# Single swaps in a minibinder against CheW

The starting design is a 63-residue minibinder with three helices, and it has no confidently predicted position on its target, the chemotaxis protein CheW from Gemmatimonas. All structures and outcomes here are computed, and none comes from a binding experiment.

Target sequence: MSTFKSTALFAVRRRAVSTVERATFVCFSIGAHRLAGPVELIDRVLRPSTDTPGVSFEGRELPYADLASPLGLALGGGAVGLRRVLVAHVNDTWWALPVDAVHDVVSVDASEVLPLPAGHPDAHRVGAIATFTRGGSTVLVLDLVRLLR

Starting binder: MDISSAIQQFKRFLKEVNEEVEGDSPEDRRRIRRRKLQEFLKSLPSENKKLLAKIFILFYYIF

A model of the two together, with the target as the first chain:
Amino acid sequence: MSTFKSTALFAVRRRAVSTVERATFVCFSIGAHRLAGPVELIDRVLRPSTDTPGVSFEGRELPYADLASPLGLALGGGAVGLRRVLVAHVNDTWWALPVDAVHDVVSVDASEVLPLPAGHPDAHRVGAIATFTRGGSTVLVLDLVRLLR
Amino acid sequence: MDISSAIQQFKRFLKEVNEEVEGDSPEDRRRIRRRKLQEFLKSLPSENKKLLAKIFILFYYIF
């Protein structure tokens, strides 16, 4: 019985040395939690509207999506002036996602993006699929496709 | 140039532009920053230009 998985693993390592595979994330916070979403899914960062329950983006009124509640988190942790709205394009729909702050856009080596440990408390309930470290803090990568239906 | 290096270069660019316009009115700061961003985006290498432009525009609006 041949072991084809050895060949596939070697090809992945070889490619990582030659052309490092990287993932780029928008880093943001809800409450005390540091979160991230893939840059490919996030089209804009807007300031929240002061007078309406939504935002306009490219001539459309975007439905607000409450990202905090499905994650078991609460908005409002931080300075009001830091609040932003992420405009995500997921499942052929634009979503307006209020967040407490947007901190950075980061490029991370794929080897630094770790799967969640099996014993991590409530990780799957909060919609996270991976983690990485930035500035000594743990950042949880969200499964926006699953969270935004 | 790799994406991580490009992001650090852009952060440095933004810091320098913000320092340049620090004494200007809010309207003038906005106008000058937009013009300089457009010039920076035109200078991007063709490799990964579309992705880099998206990243820089997102990052520009964070501040």

Each trial makes one swap in the binder and is compared with the parent sequence, meaning the best design up to that point.

## Trial 1: I55H

I55H, in the binder's third helix, ranks lower than the starting design. Histidine is more polar than isoleucine, but neither version docks convincingly, so no contact explains the drop.

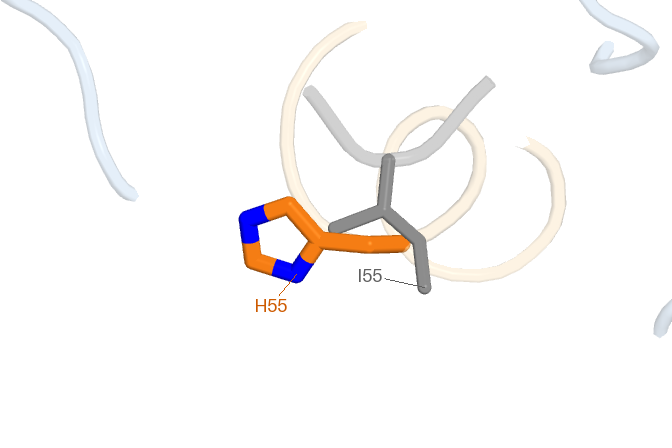
I55H, with the old binder laid onto the new pose and no target residue near enough to draw; close-ups show old side chains in gray, new ones in orange and target residues in blue. Only one of the repeated predictions is pictured each time, with dashes for its possible hydrogen bonds; the discussion ignores those that don't recur across predictions.

## Trial 2: L58F

L58F gives a poorer predicted binder. An aromatic ring replaces leucine in helix 3, and the binder's placement stays too uncertain to suggest a cause.

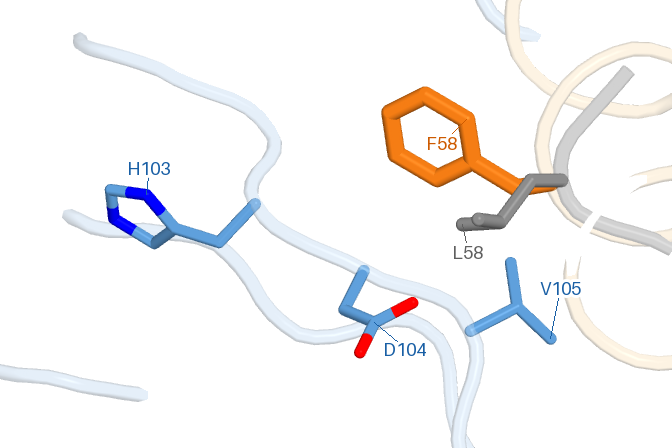
L58F near target H103, D104 and V105, with the old binder laid onto the new pose.

## Trial 3: Y61D

Y61D is predicted to strengthen binding greatly. The binder now docks in a defined way, with D61 of helix 3 resting against target strand residues R44 and V45. It forms a salt bridge with R44 and a hydrogen bond to the V45 backbone. A short, negatively charged side chain can supply both, which probably anchors the helix. Y61D joins the parent sequence.

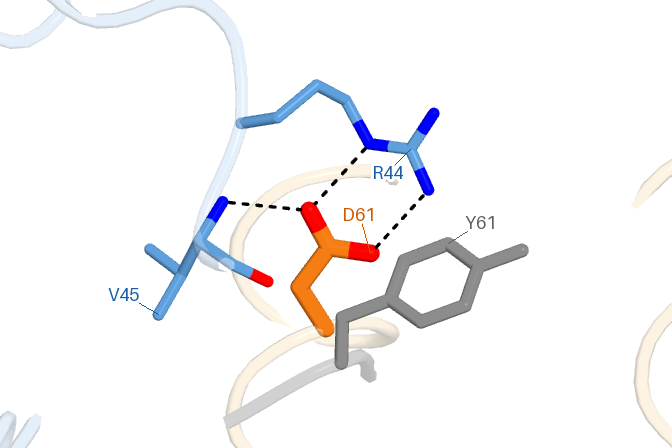
Y61D beside target R44 and V45.

## Trial 4: D2M

D2M ranks lower. Neither aspartate nor methionine makes lasting contact with the target from this loop at the binder's N-terminus, so the interface offers no explanation.

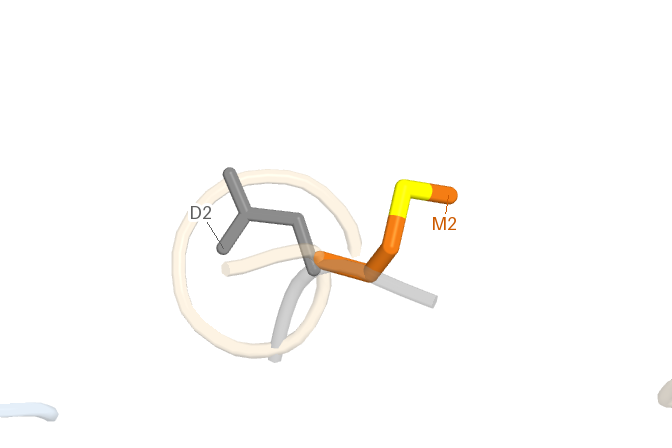
D2M, with no target residue close enough to draw.

## Trial 5: S4D

S4D is expected to reduce affinity sharply. S4, in helix 1, only grazes target R22 and S107, and with aspartate there the binder loses its defined placement. An acid near an arginine looks attractive, and the light original contacts do not reveal why it fares so poorly.

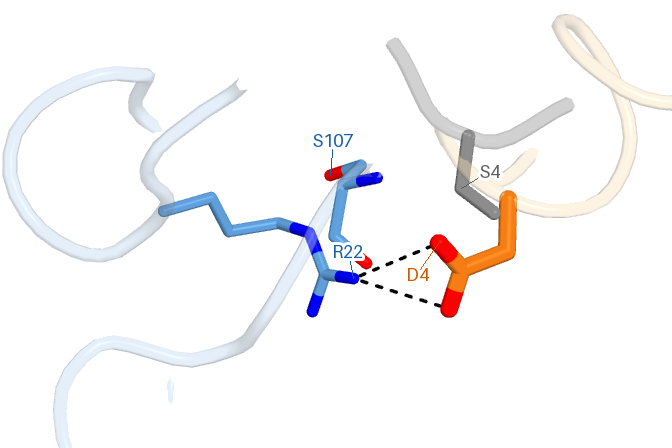
S4D near target R22 and S107.

## Trial 6: D61H

D61H is far inferior by the score. Aspartate pairs with target R44 and hydrogen-bonds to the V45 backbone, whereas histidine leaves the docking uncertain, as tyrosine did. Both are ring side chains without a negative charge, which supports the idea that this spot needs a compact acid.

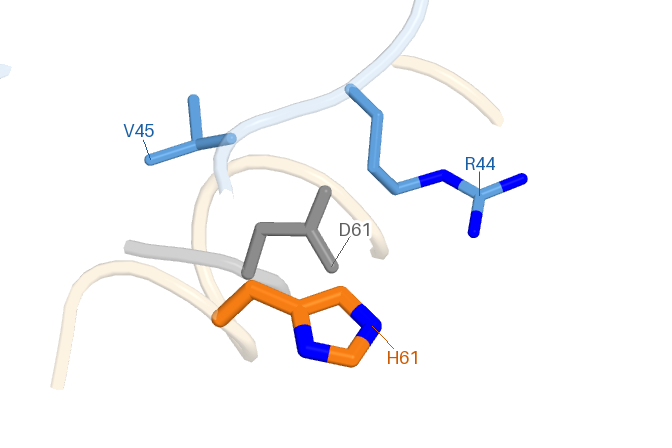
D61H beside target R44 and V45.

## Trial 7: E39A

E39A, in binder helix 2, is predicted to weaken binding. Neither side chain holds a steady contact with the target, but helix 3 shifts its contacts. Binder I55 trades target T24 for V105, I57 exchanges packing on R44 for a backbone hydrogen bond, L58 gains D43, and K54 loses E40. The effect seems indirect, with no obvious single cause.

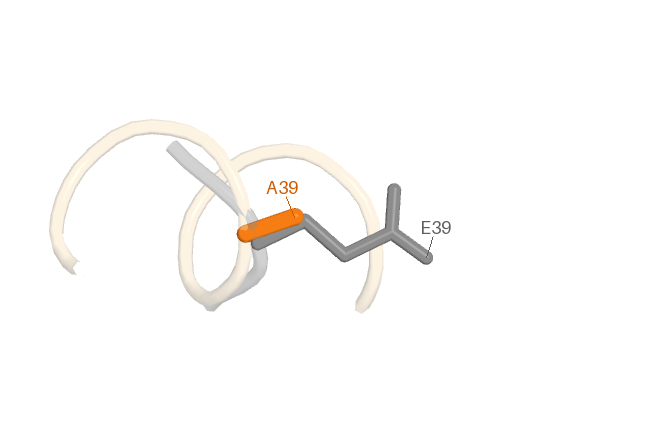
E39A, with the old binder laid onto the new pose and no target residue in drawing range.

## Trial 8: L58G

With L58G, the design ranks far lower. L58 nestles against target V39, I42 and R44, and glycine leaves no reliable docking. Removing the side chain probably empties a largely hydrophobic contact, and glycine's flexibility may also loosen helix 3.

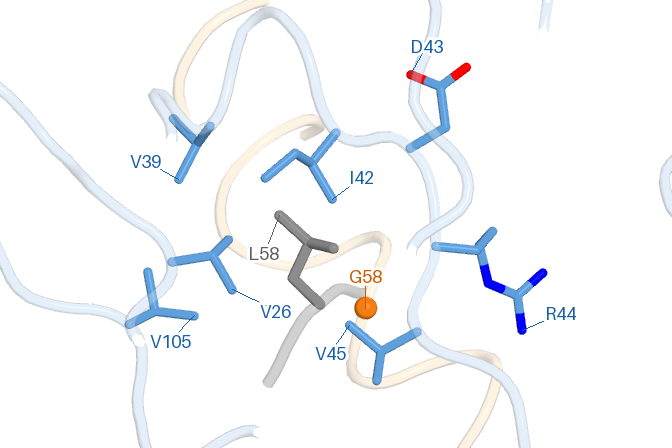
L58G, with the variant laid onto the earlier pose, among target V26, V39, I42, D43, R44, V45 and V105.

## Trial 9: F59L

F59L makes a much better predicted binder. Both phenylalanine and leucine lie against target V105 from helix 3, so a change of partner cannot explain the gain. The smaller, more flexible leucine may simply fit this valine better. F59L is carried forward alongside Y61D.

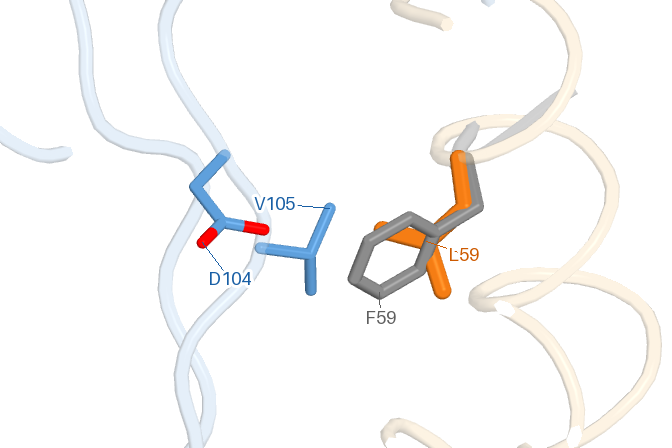
F59L next to target D104 and V105.

## Trial 10: K11N

K11N is predicted to weaken binding substantially. K11 reaches from helix 1 to form a salt bridge with target D104, while the shorter, neutral asparagine hydrogen-bonds to the V105 backbone instead. Binder I55 gains contact with V105, but K54 loses its hydrogen bond to the I42 backbone, L58 leaves V39, and F63 leaves D104. The new bond appears to be a poor substitute for the charge pair.

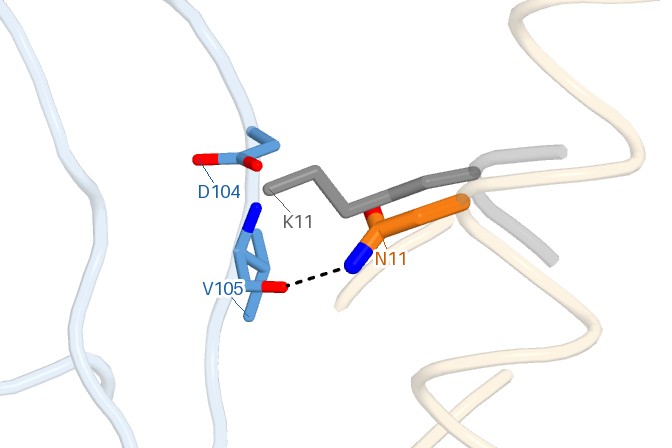
K11N near target D104 and V105, with the old binder laid onto the new pose.

## Trial 11: L58F

L58F, now made in the parent sequence carrying Y61D and F59L, ranks lower. Phenylalanine keeps leucine's partners, target V39, I42 and R44, and also reaches V26, D43, V45 and V105. Binder I55 picks up V105 too. However, K54 loses its packing on E40 and its salt bridge with D43, now merely resting against the latter, and S4 loses a hydrogen bond to R22. The bulky ring may push neighboring interactions out of place, so touching more of the target need not help.

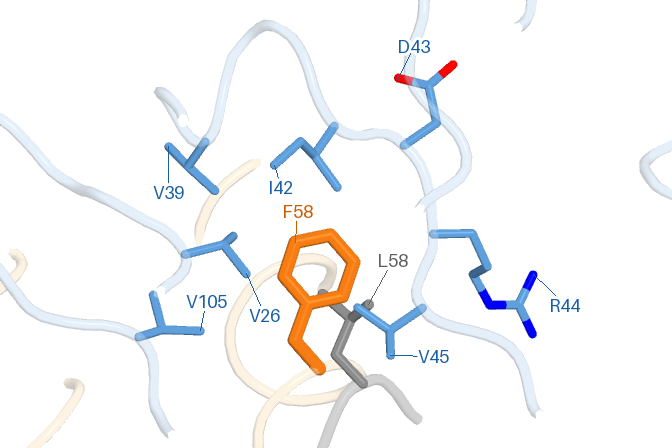
L58F among target V26, V39, I42, D43, R44, V45 and V105.

## Trial 12: I62T

I62T is expected to reduce affinity by a wide margin. Near the end of helix 3, I62 sits against target V45, V102 and D104, and threonine retains only V102. Binder K54 gains a hydrogen bond to the E40 backbone but stops packing against V39 and E40, and the bond from S4 to R22 disappears. Threonine is probably too small and polar to cover the two valines.

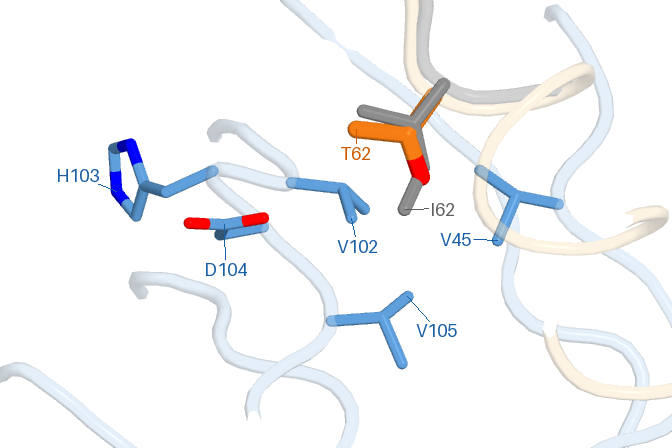
I62T near target V45, V102, H103, D104 and V105.

## Trial 13: S4T

S4T leaves the ranking essentially unchanged. Both side chains carry a hydroxyl and hydrogen-bond to target R22, which likely explains the tolerance. Binder I3 gains contact with S107 to no clear benefit, and the parent sequence keeps serine.

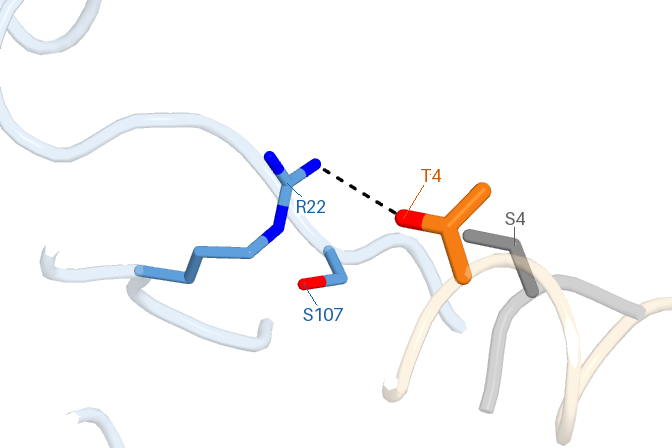
S4T beside target R22 and S107.

## Trial 14: L59I

L59I yields a far poorer predicted binder. Isoleucine still touches target V105, and binder K11 gains a hydrogen bond to that residue's backbone, while S4 loses its bond to R22. These changes hardly account for so large a drop. Since phenylalanine also trails leucine, shape seems to matter here, and isoleucine's branch close to the backbone may sit awkwardly in the helix.

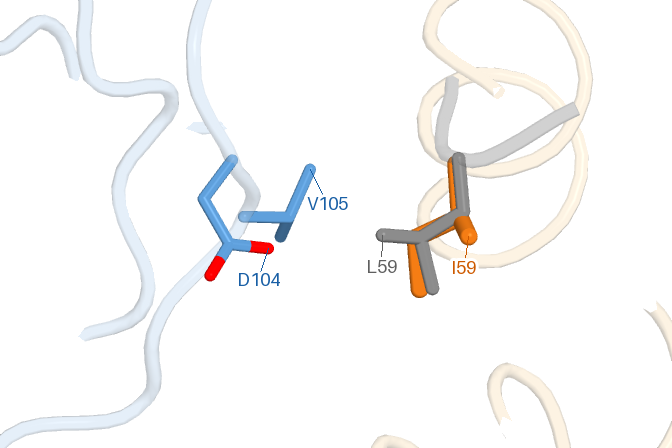
L59I next to target D104 and V105.

## Trial 15: I7E

I7E ranks far below the parent sequence. I7, in helix 1, lightly brushes target V105, V106 and S107, whereas glutamate brings a negative charge close to D104. Repulsion between the acids is a plausible cause. Binder K54 gains contact with D43 and trades its hydrogen bond to the I42 backbone for one to the E40 backbone, while S4 loses R22 and L58 loses V39.

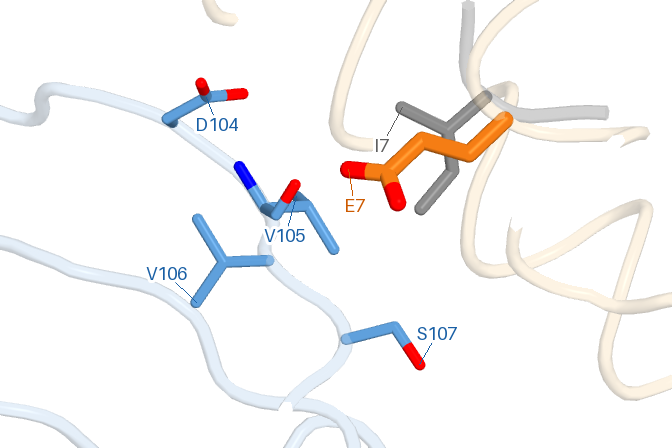
I7E near target D104, V105, V106 and S107.

## Trial 16: I62E

I62E is predicted to weaken binding severely. Isoleucine's contacts with target V45, V102 and D104 give way to an uncertain placement of the whole binder. A carboxylate would be poorly suited to lying between valines and beside another acid. Together with I62T, this suggests that the position needs a hydrophobic side chain.

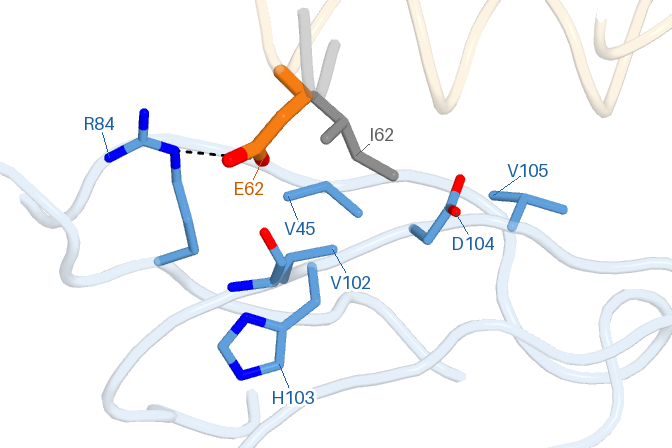
I62E near target V45, R84, V102, H103, D104 and V105.

## Trial 17: K54R

K54R scores about level with the parent sequence. From helix 3, both lysine and arginine lie against target V39 and E40, hydrogen-bond to the I42 backbone and form a salt bridge with D43. Arginine adds a hydrogen bond to the V39 backbone without a clear payoff. Either long, positive side chain seems adequate, and lysine stays.

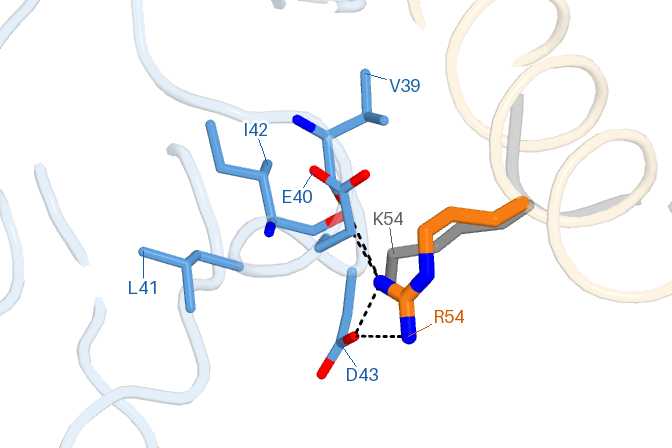
K54R beside target V39, E40, L41, I42 and D43.

## The best design

The best design carries Y61D and F59L. It ranks far above the start and has a confidently predicted interface.

Final binder: MDISSAIQQFKRFLKEVNEEVEGDSPEDRRRIRRRKLQEFLKSLPSENKKLLAKIFILLYDIF

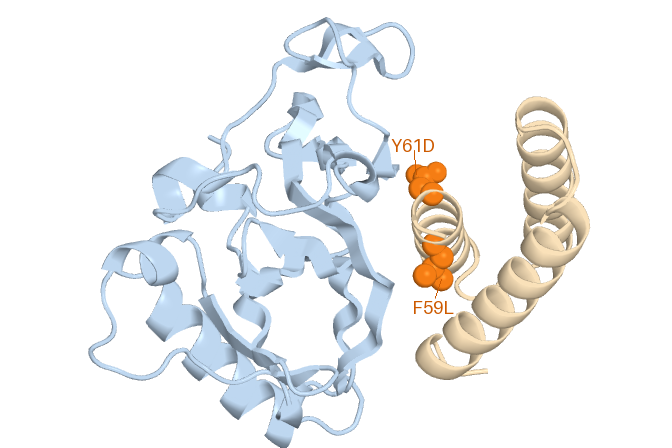
The final complex, with the target in pale blue, the binder in pale orange and the side chains changed from the start as orange spheres.

## What this target wants from a binder

The predictions favor a helix laid across the target's V39 to V45 stretch and its V102 to V105 strand. Binder helix 3 carries most of this interface, with support from helix 1.

At the polar contacts, they favor aspartate at binder position 61 for target R44 and the V45 backbone, and lysine at 11 for D104. Lysine or arginine suits position 54 opposite D43, and serine or threonine suits position 4 opposite R22.

At the hydrophobic contacts, they favor leucine at 58 against target V39 and I42, leucine at 59 against V105, and isoleucine at 62 against V45 and V102. Binder I55 on T24 and V39, I57 on R44, and F63 on D104 complete the modelled interface, though their preferences are little tested or untested.

The predictions argue against acids at binder positions 4, 7 and 62, tyrosine or histidine at 61, and asparagine at 11. They also disfavor glycine or phenylalanine at 58, phenylalanine or isoleucine at 59, and threonine at 62. Well-matched charge and side-chain shape appear to matter more here than additional contacts.